Q: The target is the molybdopterin synthase sulfur carrier subunit: MVKVKIPHFLRSKGEQEIELEATDIRELIEKLEERIHGVKSIIYDEKGDLNPFINIFVNDEDIRFLEGLDTKLKDGDKILIMPAIAGGDEN

The starting antibody Fv, numbered sequentially along each chain, is: VH: DVQLQESGPSLVKPSQTLSLTCSVTGDSVSKNMWSWIRKFPGNRLEYMGFVNQVGKKFYNPSLKSRISITRDTSKNQYYLDLNSVTTEDTATYYCANQNFLYWGQGTLVTVSA VL: DIVLTQSPATLSVTPGNSVSLSCRASQSVILMHHWYQQKSHESPRLLIKYADESVSGIPSRFSGSGSGTDFTLSINSVETEDFGMYFCQQAGSDGVTFGGGTKLEIK

Folding the sequences together gives this model.
């Protein structure tokens, strides 16, 4: 199980965190889409790459410094998805 | 705390390139996204673009053919180059961090013959 | 581009009264919506993030509301230090835009 902190543009019922089972970031986004419709069209650009206005962190490390969307996940990992230019005090 | 400081010329002639430097302390240019914003006379704000943690850029489409944002991680600085300026580019230019919590003090650049 | 229309352009208020500032978007705002204050000769100051969340160090008399295309900044019991310019900002997959601003001035 990994914990995903839900950004404001994805909050539908006031949820701030969701627990999901996922082995990498791509699977995480698929599972998140099942819970929140439209998440993939926001997270991915038209080429299927990470939207440049979105940051994704695994245990405080930006996945762009890891394996990107193919970054592997382990039980207990903490995922933060946030707008790249408006993250604010969410850190 | 993060501090940002713009520097560069205050006067630029039309058709020249406007070049500004943002010096960053308290954070690493290599680990975050960094933005340029300008405010025109009359208080209109315009987002110009960013450079991100891996050196990728986003430019406002209205400026895309004229703008370049670059960085020098060894100096902990990032830069704005705006080509072929006109008097309509007269503005106060700000650098800002990715969450817009920290802004530079701004530098007025006048474009005049 | 998403156009943000702020109204009114100028708002005259007697200190102690409460006011609301409007920001309307031409399309639904997806990623974020923020409010900024800018006083003369100062840099913009973030007041409200994500439409309705408080920012550390900002007086509680500032609050935000709204979603989609309609956003409001409320200032309860305006103080003399509150006079200045107020801007809304949005970000989406197509970029970042600011509203034209509302000038808050003493009546």
């Amino acid at each position: 199980m990994v914990k995903v902190k839900i950004p404001h543009f994805l909050r539908s019922k006031g949820e701030q965190e969701i627990e999901l089972e996922a082995t990498d970031i791509r699977e995480l986004i698929e599972k998140l889409e099942e819970r929140i419709h439209g998440v993939k069209s926001i997270i991915y650009d038209e080429k299927g790459d990470l939207n440049p206005f979105i940051n994704i962190f695994v245990n405080d490390e930006d996945i762009r410094f890891l394996e990107g969307l193919d970054t592997k996940l382990k039980d207990g990992d903490k995922i933060l998805i946030m707008p790249a230019i408006a993250g604010g005090d969410e850190n | 705390d993060v501090q940002l400081q713009e520097s560069g010329p205050s006067l630029v002639k039309p058709s020249q390139t406007l070049s500004l430097t943002c010096s960053v302390t308290g954070d690493s240019v290599s680990k975050n996204m960094w933005s340029w914003i300008r405010k025109f006379p009359g208080n209109r704000l315009e987002y110009m673009g960013f450079v991100n943690q891996v050196g990728k850029k986003f430019y406002n489409p209205s400026l895309k053919s004229r703008i370049s944002i670059t960085r020098d991680t060894s100096k902990n600085q990032y830069y704005l180059d705006l080509n072929s300026v006109t008097t309509e580019d007269t503005a106060t230019y700000y650098c800002a961090n990715q969450n817009f919590l920290y802004w530079g003090q701004g530098t007025l650049v006048t474009v005049s013959a | 581009d998403i156009v943000l229309t702020q109204s009114p352009a100028t708002l005259s208020v007697t200190p102690g009264n409460s006011v609301s500032l409007s920001c309307r978007a031409s399309q639904s705002v997806i990623l974020m919506h923020h409010w900024y204050q800018q006083k003369s000769h100062e840099s913009p100051r973030l007041l409200i993030k994500y439409a309705d969340e408080s920012v550390s160090g900002i007086p509680s008399r500032f609050s935000g509301s709204g979603s989609g295309t309609d956003f409001t900044l409320s200032i309860n019991s305006v103080e003399t230090e509150d006079f200045g310019m107020y801007f809304c900002q949005q970000a989406g997959s197509d970029g970042v835009t600011f509203g034209g601003g509302t000038k808050l001035e003493i009546k």

A: Every structure and outcome here comes from computation, and none is confirmed by experiment.

Q: VL Ile30 touches target Ile42, VL Met32 touches target Ile85, and VL Tyr50 hydrogen-bonds to the target's Gly87 backbone. Does changing isoleucine 30 to proline, methionine 32 to alanine and tyrosine 50 to serine make a better binder?

A: No, it is predicted to be about the same. VL Pro30 grazes target Phe9, VL Ala32 meets target Pro83, and VL Ser50 brushes target Ala86. New contacts, including a VL Lys49 salt bridge to target Glu90, may offset the losses. The starting sequence remains the working design.

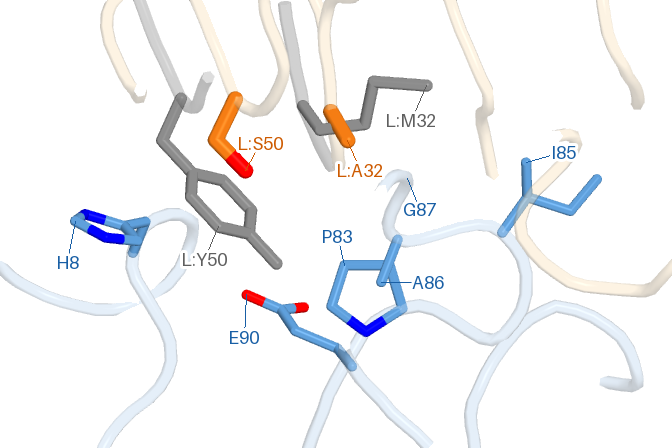
VL tyrosine 50 to serine and methionine 32 to alanine, with old side chains gray, new ones orange, and target residues, including Pro83, Ile85 and Gly87, blue. Throughout, dashed lines are the polar contacts of just the one model drawn; some don't hold up in repeat predictions, and the text doesn't count them.

Q: VL Ala91 has no steady contact. With alanine 91 to threonine, is binding more or less avid?

A: About equally avid, by prediction. The threonine reaches target Phe53, apparently to little benefit, and is not kept.

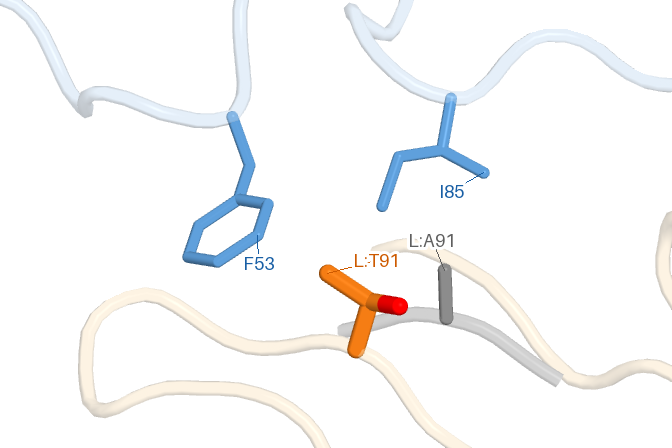
VL alanine 91 to threonine, with target Phe53 and Ile85.

Q: VL Met32 touches target Ile85, VL Glu53 hydrogen-bonds to target His8, and VL Gly95 grazes target Phe53. Would methionine 32 to tryptophan, glutamate 53 to tyrosine and glycine 95 to isoleucine give a stronger or weaker candidate?

A: Weaker, the prediction suggests, so they are dropped. The variant cannot be placed reliably on the target, leaving no contacts to explain why.

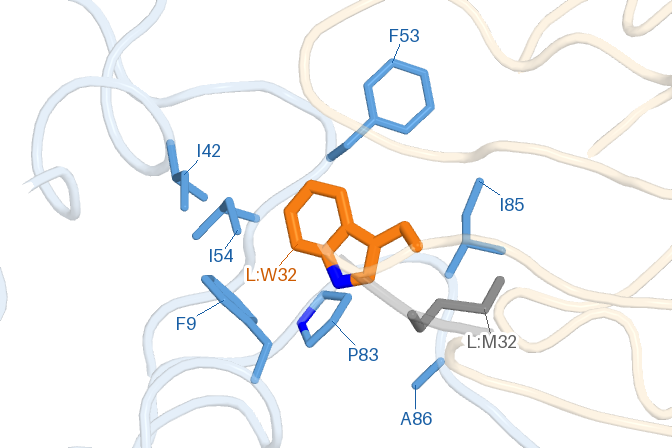
VL methionine 32 to tryptophan, with target residues including Phe9, Pro83 and Ile85.

Q: VH Val54 rests against target Arg64 and Phe65, while VL Asp94 has no steady partner. Do valine 54 to isoleucine and aspartate 94 to serine improve binding?

A: No, predicted binding hardly moves, and neither is kept. Isoleucine touches the same pair, so its extra carbon seems to add little.

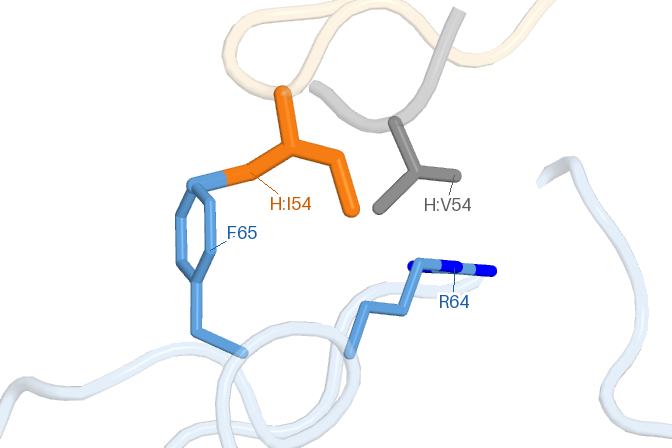
VH valine 54 to isoleucine, with target Arg64 and Phe65.

Q: VH Phe50 lies against target Pro52 and Phe53, VL Ser56 grazes target Asp89, and VL Gly95 grazes target Phe53. Is binding more or less avid with phenylalanine 50 to glutamine, serine 56 to glycine and glycine 95 to aspartate?

A: Less avid, as modelled, with no dependable binding arrangement. Losing the aromatic contact may hurt, but no change is isolated. The working design stands.

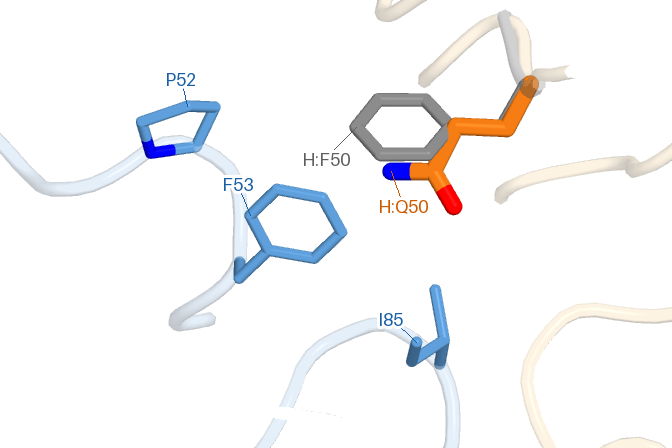
VH phenylalanine 50 to glutamine, overlaid on the earlier pose, with target Pro52, Phe53 and Ile85.

Q: VH Met33 touches target Ala84 and Ile85, VH Asn99 target Ala86, and VH Phe100 target Ile85. Would methionine 33 to leucine, asparagine 99 to serine and phenylalanine 100 to methionine strengthen or weaken the candidate?

A: Strengthen it, by prediction, and all three enter the working design. VH Leu33 keeps both partners, VH Met100 spans target Ile85 and Ala86, and VH Ser99 and Leu101 reach target Gly88. Together they may fit the target's tail better.

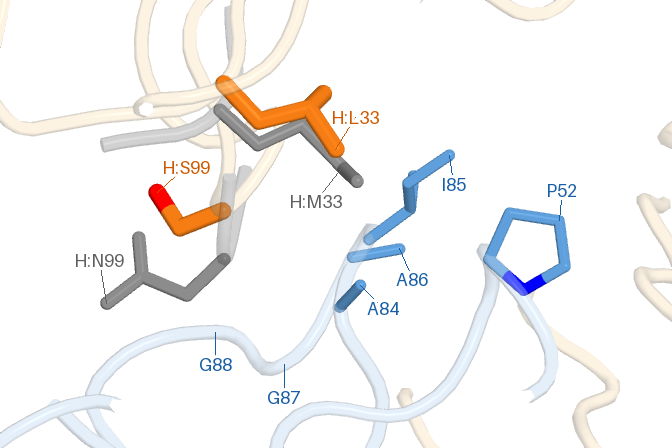
VH asparagine 99 to serine and methionine 33 to leucine, with target Pro52 and Ala84 through Gly88.

Q: VL Asp94 still lacks a steady contact. Does aspartate 94 to serine alone make a better binder?

A: No, the prediction is much the same, so it is left out. Serine finds no partner either, and VH Leu101 loses target Gly88 at no evident cost.

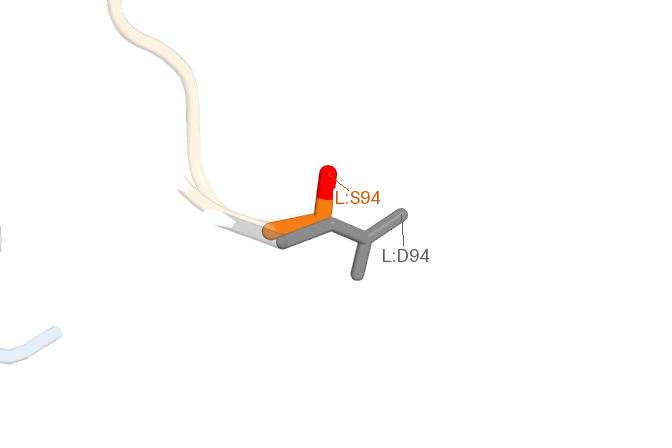
VL aspartate 94 to serine, with no target residue close enough to draw.

Q: VH Leu101 touches target Gly88, and VL Ile30 touches target Ile42. With leucine 101 to glycine and isoleucine 30 to tyrosine, is binding more or less avid?

A: Far more avid, as computed, and both are kept. VH Gly101 has no steady contact, while VL Tyr30 settles against target Phe9. Target Gly87 gains a backbone hydrogen bond with VH Ser99 and contacts with VL Lys49 and Tyr50. Aromatic pairing and a roomier VH loop may both help, but their shares cannot be separated.

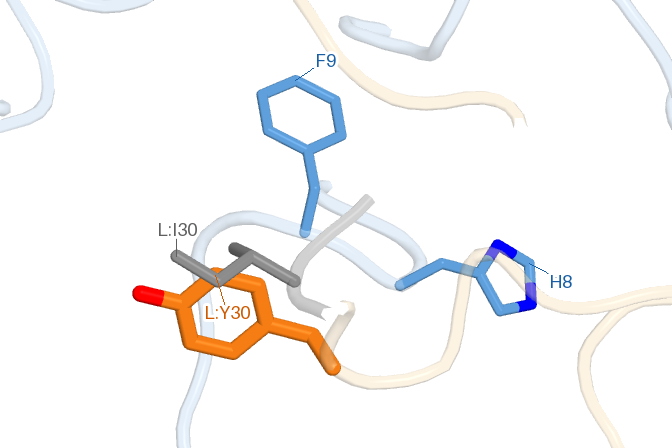
VL isoleucine 30 to tyrosine, with the old binder overlaid on the new pose beside target His8 and Phe9.

Q: VL Gly95 grazes target Phe53. Would glycine 95 to serine give a stronger or weaker candidate?

A: Stronger, the prediction suggests, and it is carried forward. Serine still only brushes that ring, but VH Lys56 gains a salt bridge to target Asp49. The benefit may be indirect, through loop shape.

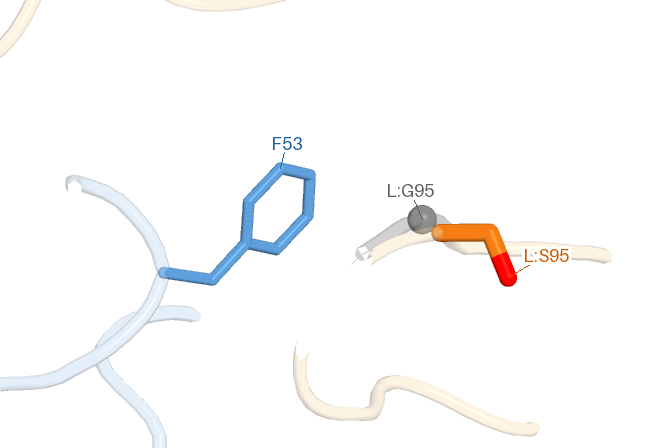
VL glycine 95 to serine, with target Phe53.

Q: VH Lys57 has no steady contact, while VL Gly92 and Asp94 skim target Phe53. Do lysine 57 to threonine, glycine 92 to leucine and aspartate 94 to serine make a better binder?

A: No, a far worse one by prediction, so they are dropped. VH Thr57 and VL Ser94 gain nothing, VL Leu92 reaches target Ile42, and the bridge to target Asp49 disappears, as does VL Met32's contact with target His8. Leucine's bulk may shift the fit, though it is not tested alone.

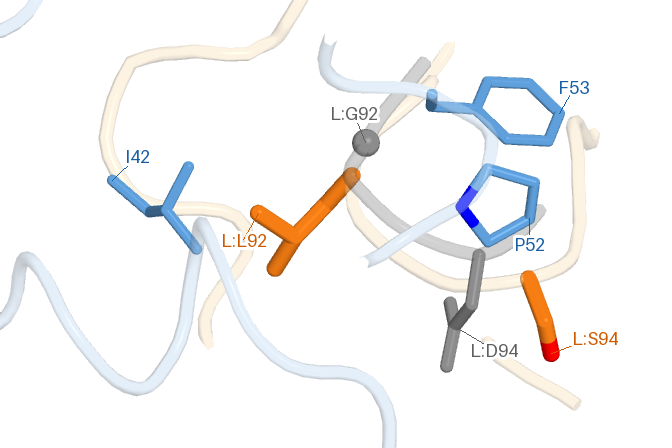
VL glycine 92 to leucine and aspartate 94 to serine, with the old binder overlaid on the new pose beside target Ile42, Pro52 and Phe53.

Q: With VL Asp94 now skimming target Phe53, does aspartate 94 to serine alone make binding more or less avid?

A: About equally avid, as modelled, so aspartate stays. Serine skims the same ring, suggesting the charge matters little. VH Lys56 loses target Asp45 and Pro52 without clear penalty.

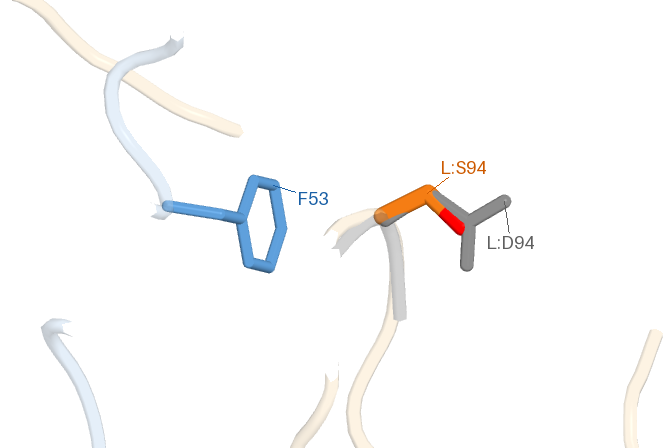
VL aspartate 94 to serine, with target Phe53.

Q: VL Ala91 now lightly touches target Pro83, Ile85 and Ala86. Would alanine 91 to threonine strengthen or weaken this candidate?

A: Weaken it, by prediction, so alanine stays. Threonine presses against target Ala86, and the bridge to target Asp49 is lost. The change is neutral in the starting design, so the present fit may leave less room for branching.

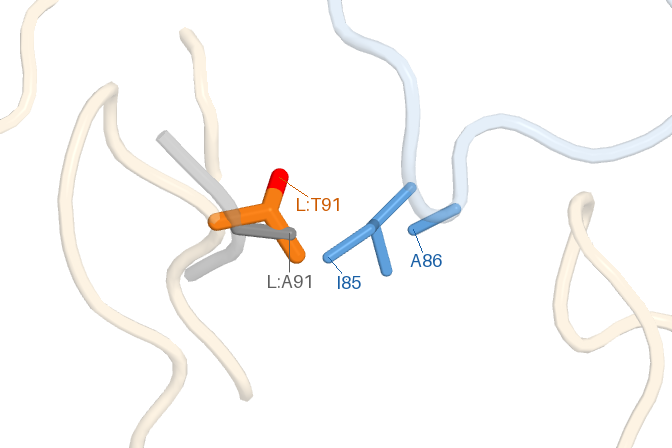
VL alanine 91 to threonine, with target Ile85 and Ala86.

Q: VL Met32 now sits against target His8, Phe9 and Pro83. Does methionine 32 to leucine improve binding?

A: No, predicted binding is about level, and methionine stays. Leucine keeps those partners, probably because it is similarly sized and nonpolar.

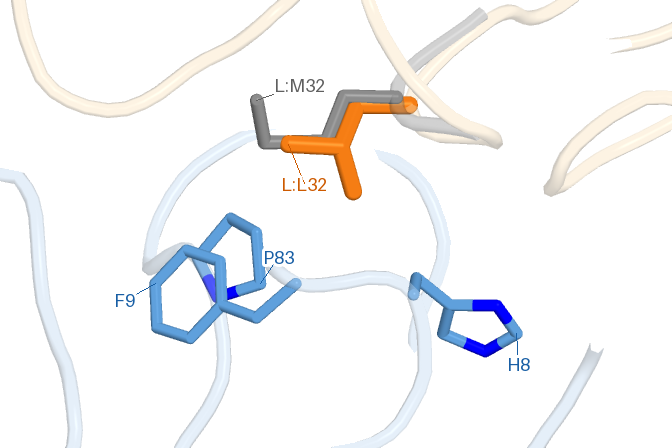
VL methionine 32 to leucine, with target His8, Phe9 and Pro83.

Q: VL Tyr30 touches target Phe9, VL Lys49 touches target Gly87 and hydrogen-bonds to the Gly88 backbone, and VL Ser95 brushes target Phe53. Is binding more or less avid with tyrosine 30 to tryptophan, lysine 49 to tyrosine and serine 95 to tyrosine?

A: Far less avid, as computed, and none is kept. VL Trp30 moves to target Leu10, Ile36, Gly38 and Ile42. VL Tyr49 lies along target Gly87 through Asp89 without the hydrogen bond, and VL Tyr95 gains nothing. VH Lys56 loses its bridges to target Asp45 and Asp49, so the bulkier rings may displace useful polar contacts.

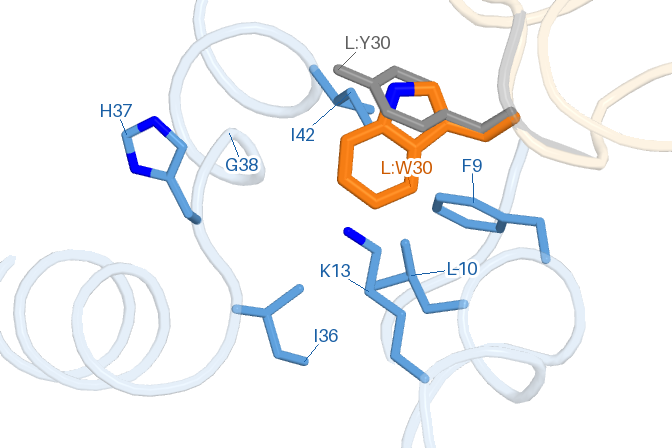
VL tyrosine 30 to tryptophan, with the old binder overlaid on the new pose beside target residues including Phe9, Leu10, Ile36 and Ile42.

Q: VH Gln53 hydrogen-bonds to target Asp62 and touches its Arg64 and Phe65. VL His34 touches target Ala86, and VL Ser95 brushes target Phe53. Would glutamine 53 to phenylalanine, histidine 34 to methionine and serine 95 to lysine give a stronger or weaker candidate?

A: Far weaker, the prediction suggests, so they are dropped. Phenylalanine cannot make glutamine's hydrogen bond, but without a trustworthy pose the cause remains uncertain.

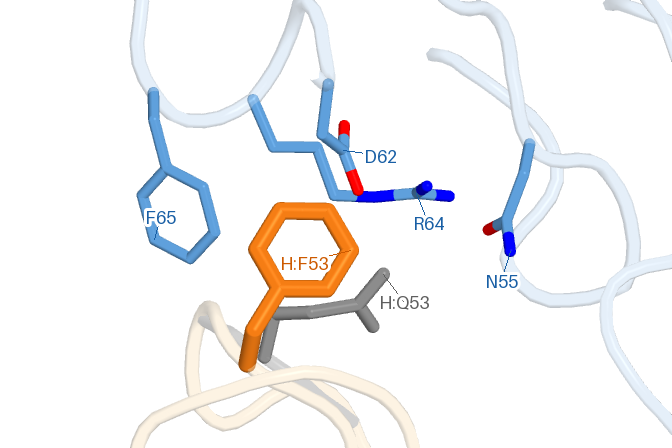
VH glutamine 53 to phenylalanine, overlaid on the earlier pose, with target Asn55, Asp62, Arg64 and Phe65.

Q: Which design comes out best overall?

A: The one carrying VH Leu33, Ser99, Met100 and Gly101 with VL Tyr30 and Ser95, predicted to bind far better than the start: VH: DVQLQESGPSLVKPSQTLSLTCSVTGDSVSKNLWSWIRKFPGNRLEYMGFVNQVGKKFYNPSLKSRISITRDTSKNQYYLDLNSVTTEDTATYYCANQSMGYWGQGTLVTVSA VL: DIVLTQSPATLSVTPGNSVSLSCRASQSVYLMHHWYQQKSHESPRLLIKYADESVSGIPSRFSGSGSGTDFTLSINSVETEDFGMYFCQQAGSDSVTFGGGTKLEIK

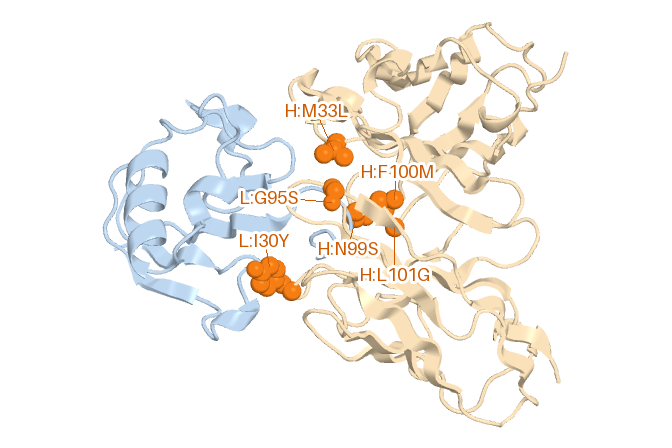
The final complex, with the target pale blue, the binder pale orange and changed side chains as orange spheres.

Q: What does this target want from a binder?

A: The predictions favor nonpolar side chains around target Ile85, including VH Leu33 and Met100 and VL Val96. Target Ala86 through Gly88 offer mostly backbone, suiting hydrogen bonds from the VH Gln98 and Ser99 backbones and from VL Lys49.

Aromatic VH Phe50 and Phe58 cover target Phe53, while VL Tyr30 and a methionine or leucine at VL 32 cover target Phe9. Polar partners complete the site: VL Glu53 for target His8, VH Gln53 for target Asp62, and VH Lys56 for target Asp49, a bridge that tracks several outcomes.

The predictions favor keeping VL 91, 92 and 95 small, and disfavor replacing VH Phe50 or Gln53 or putting tryptophan at VL 30 or 32. Except at VL 91, those cautions rest on variants with several changes.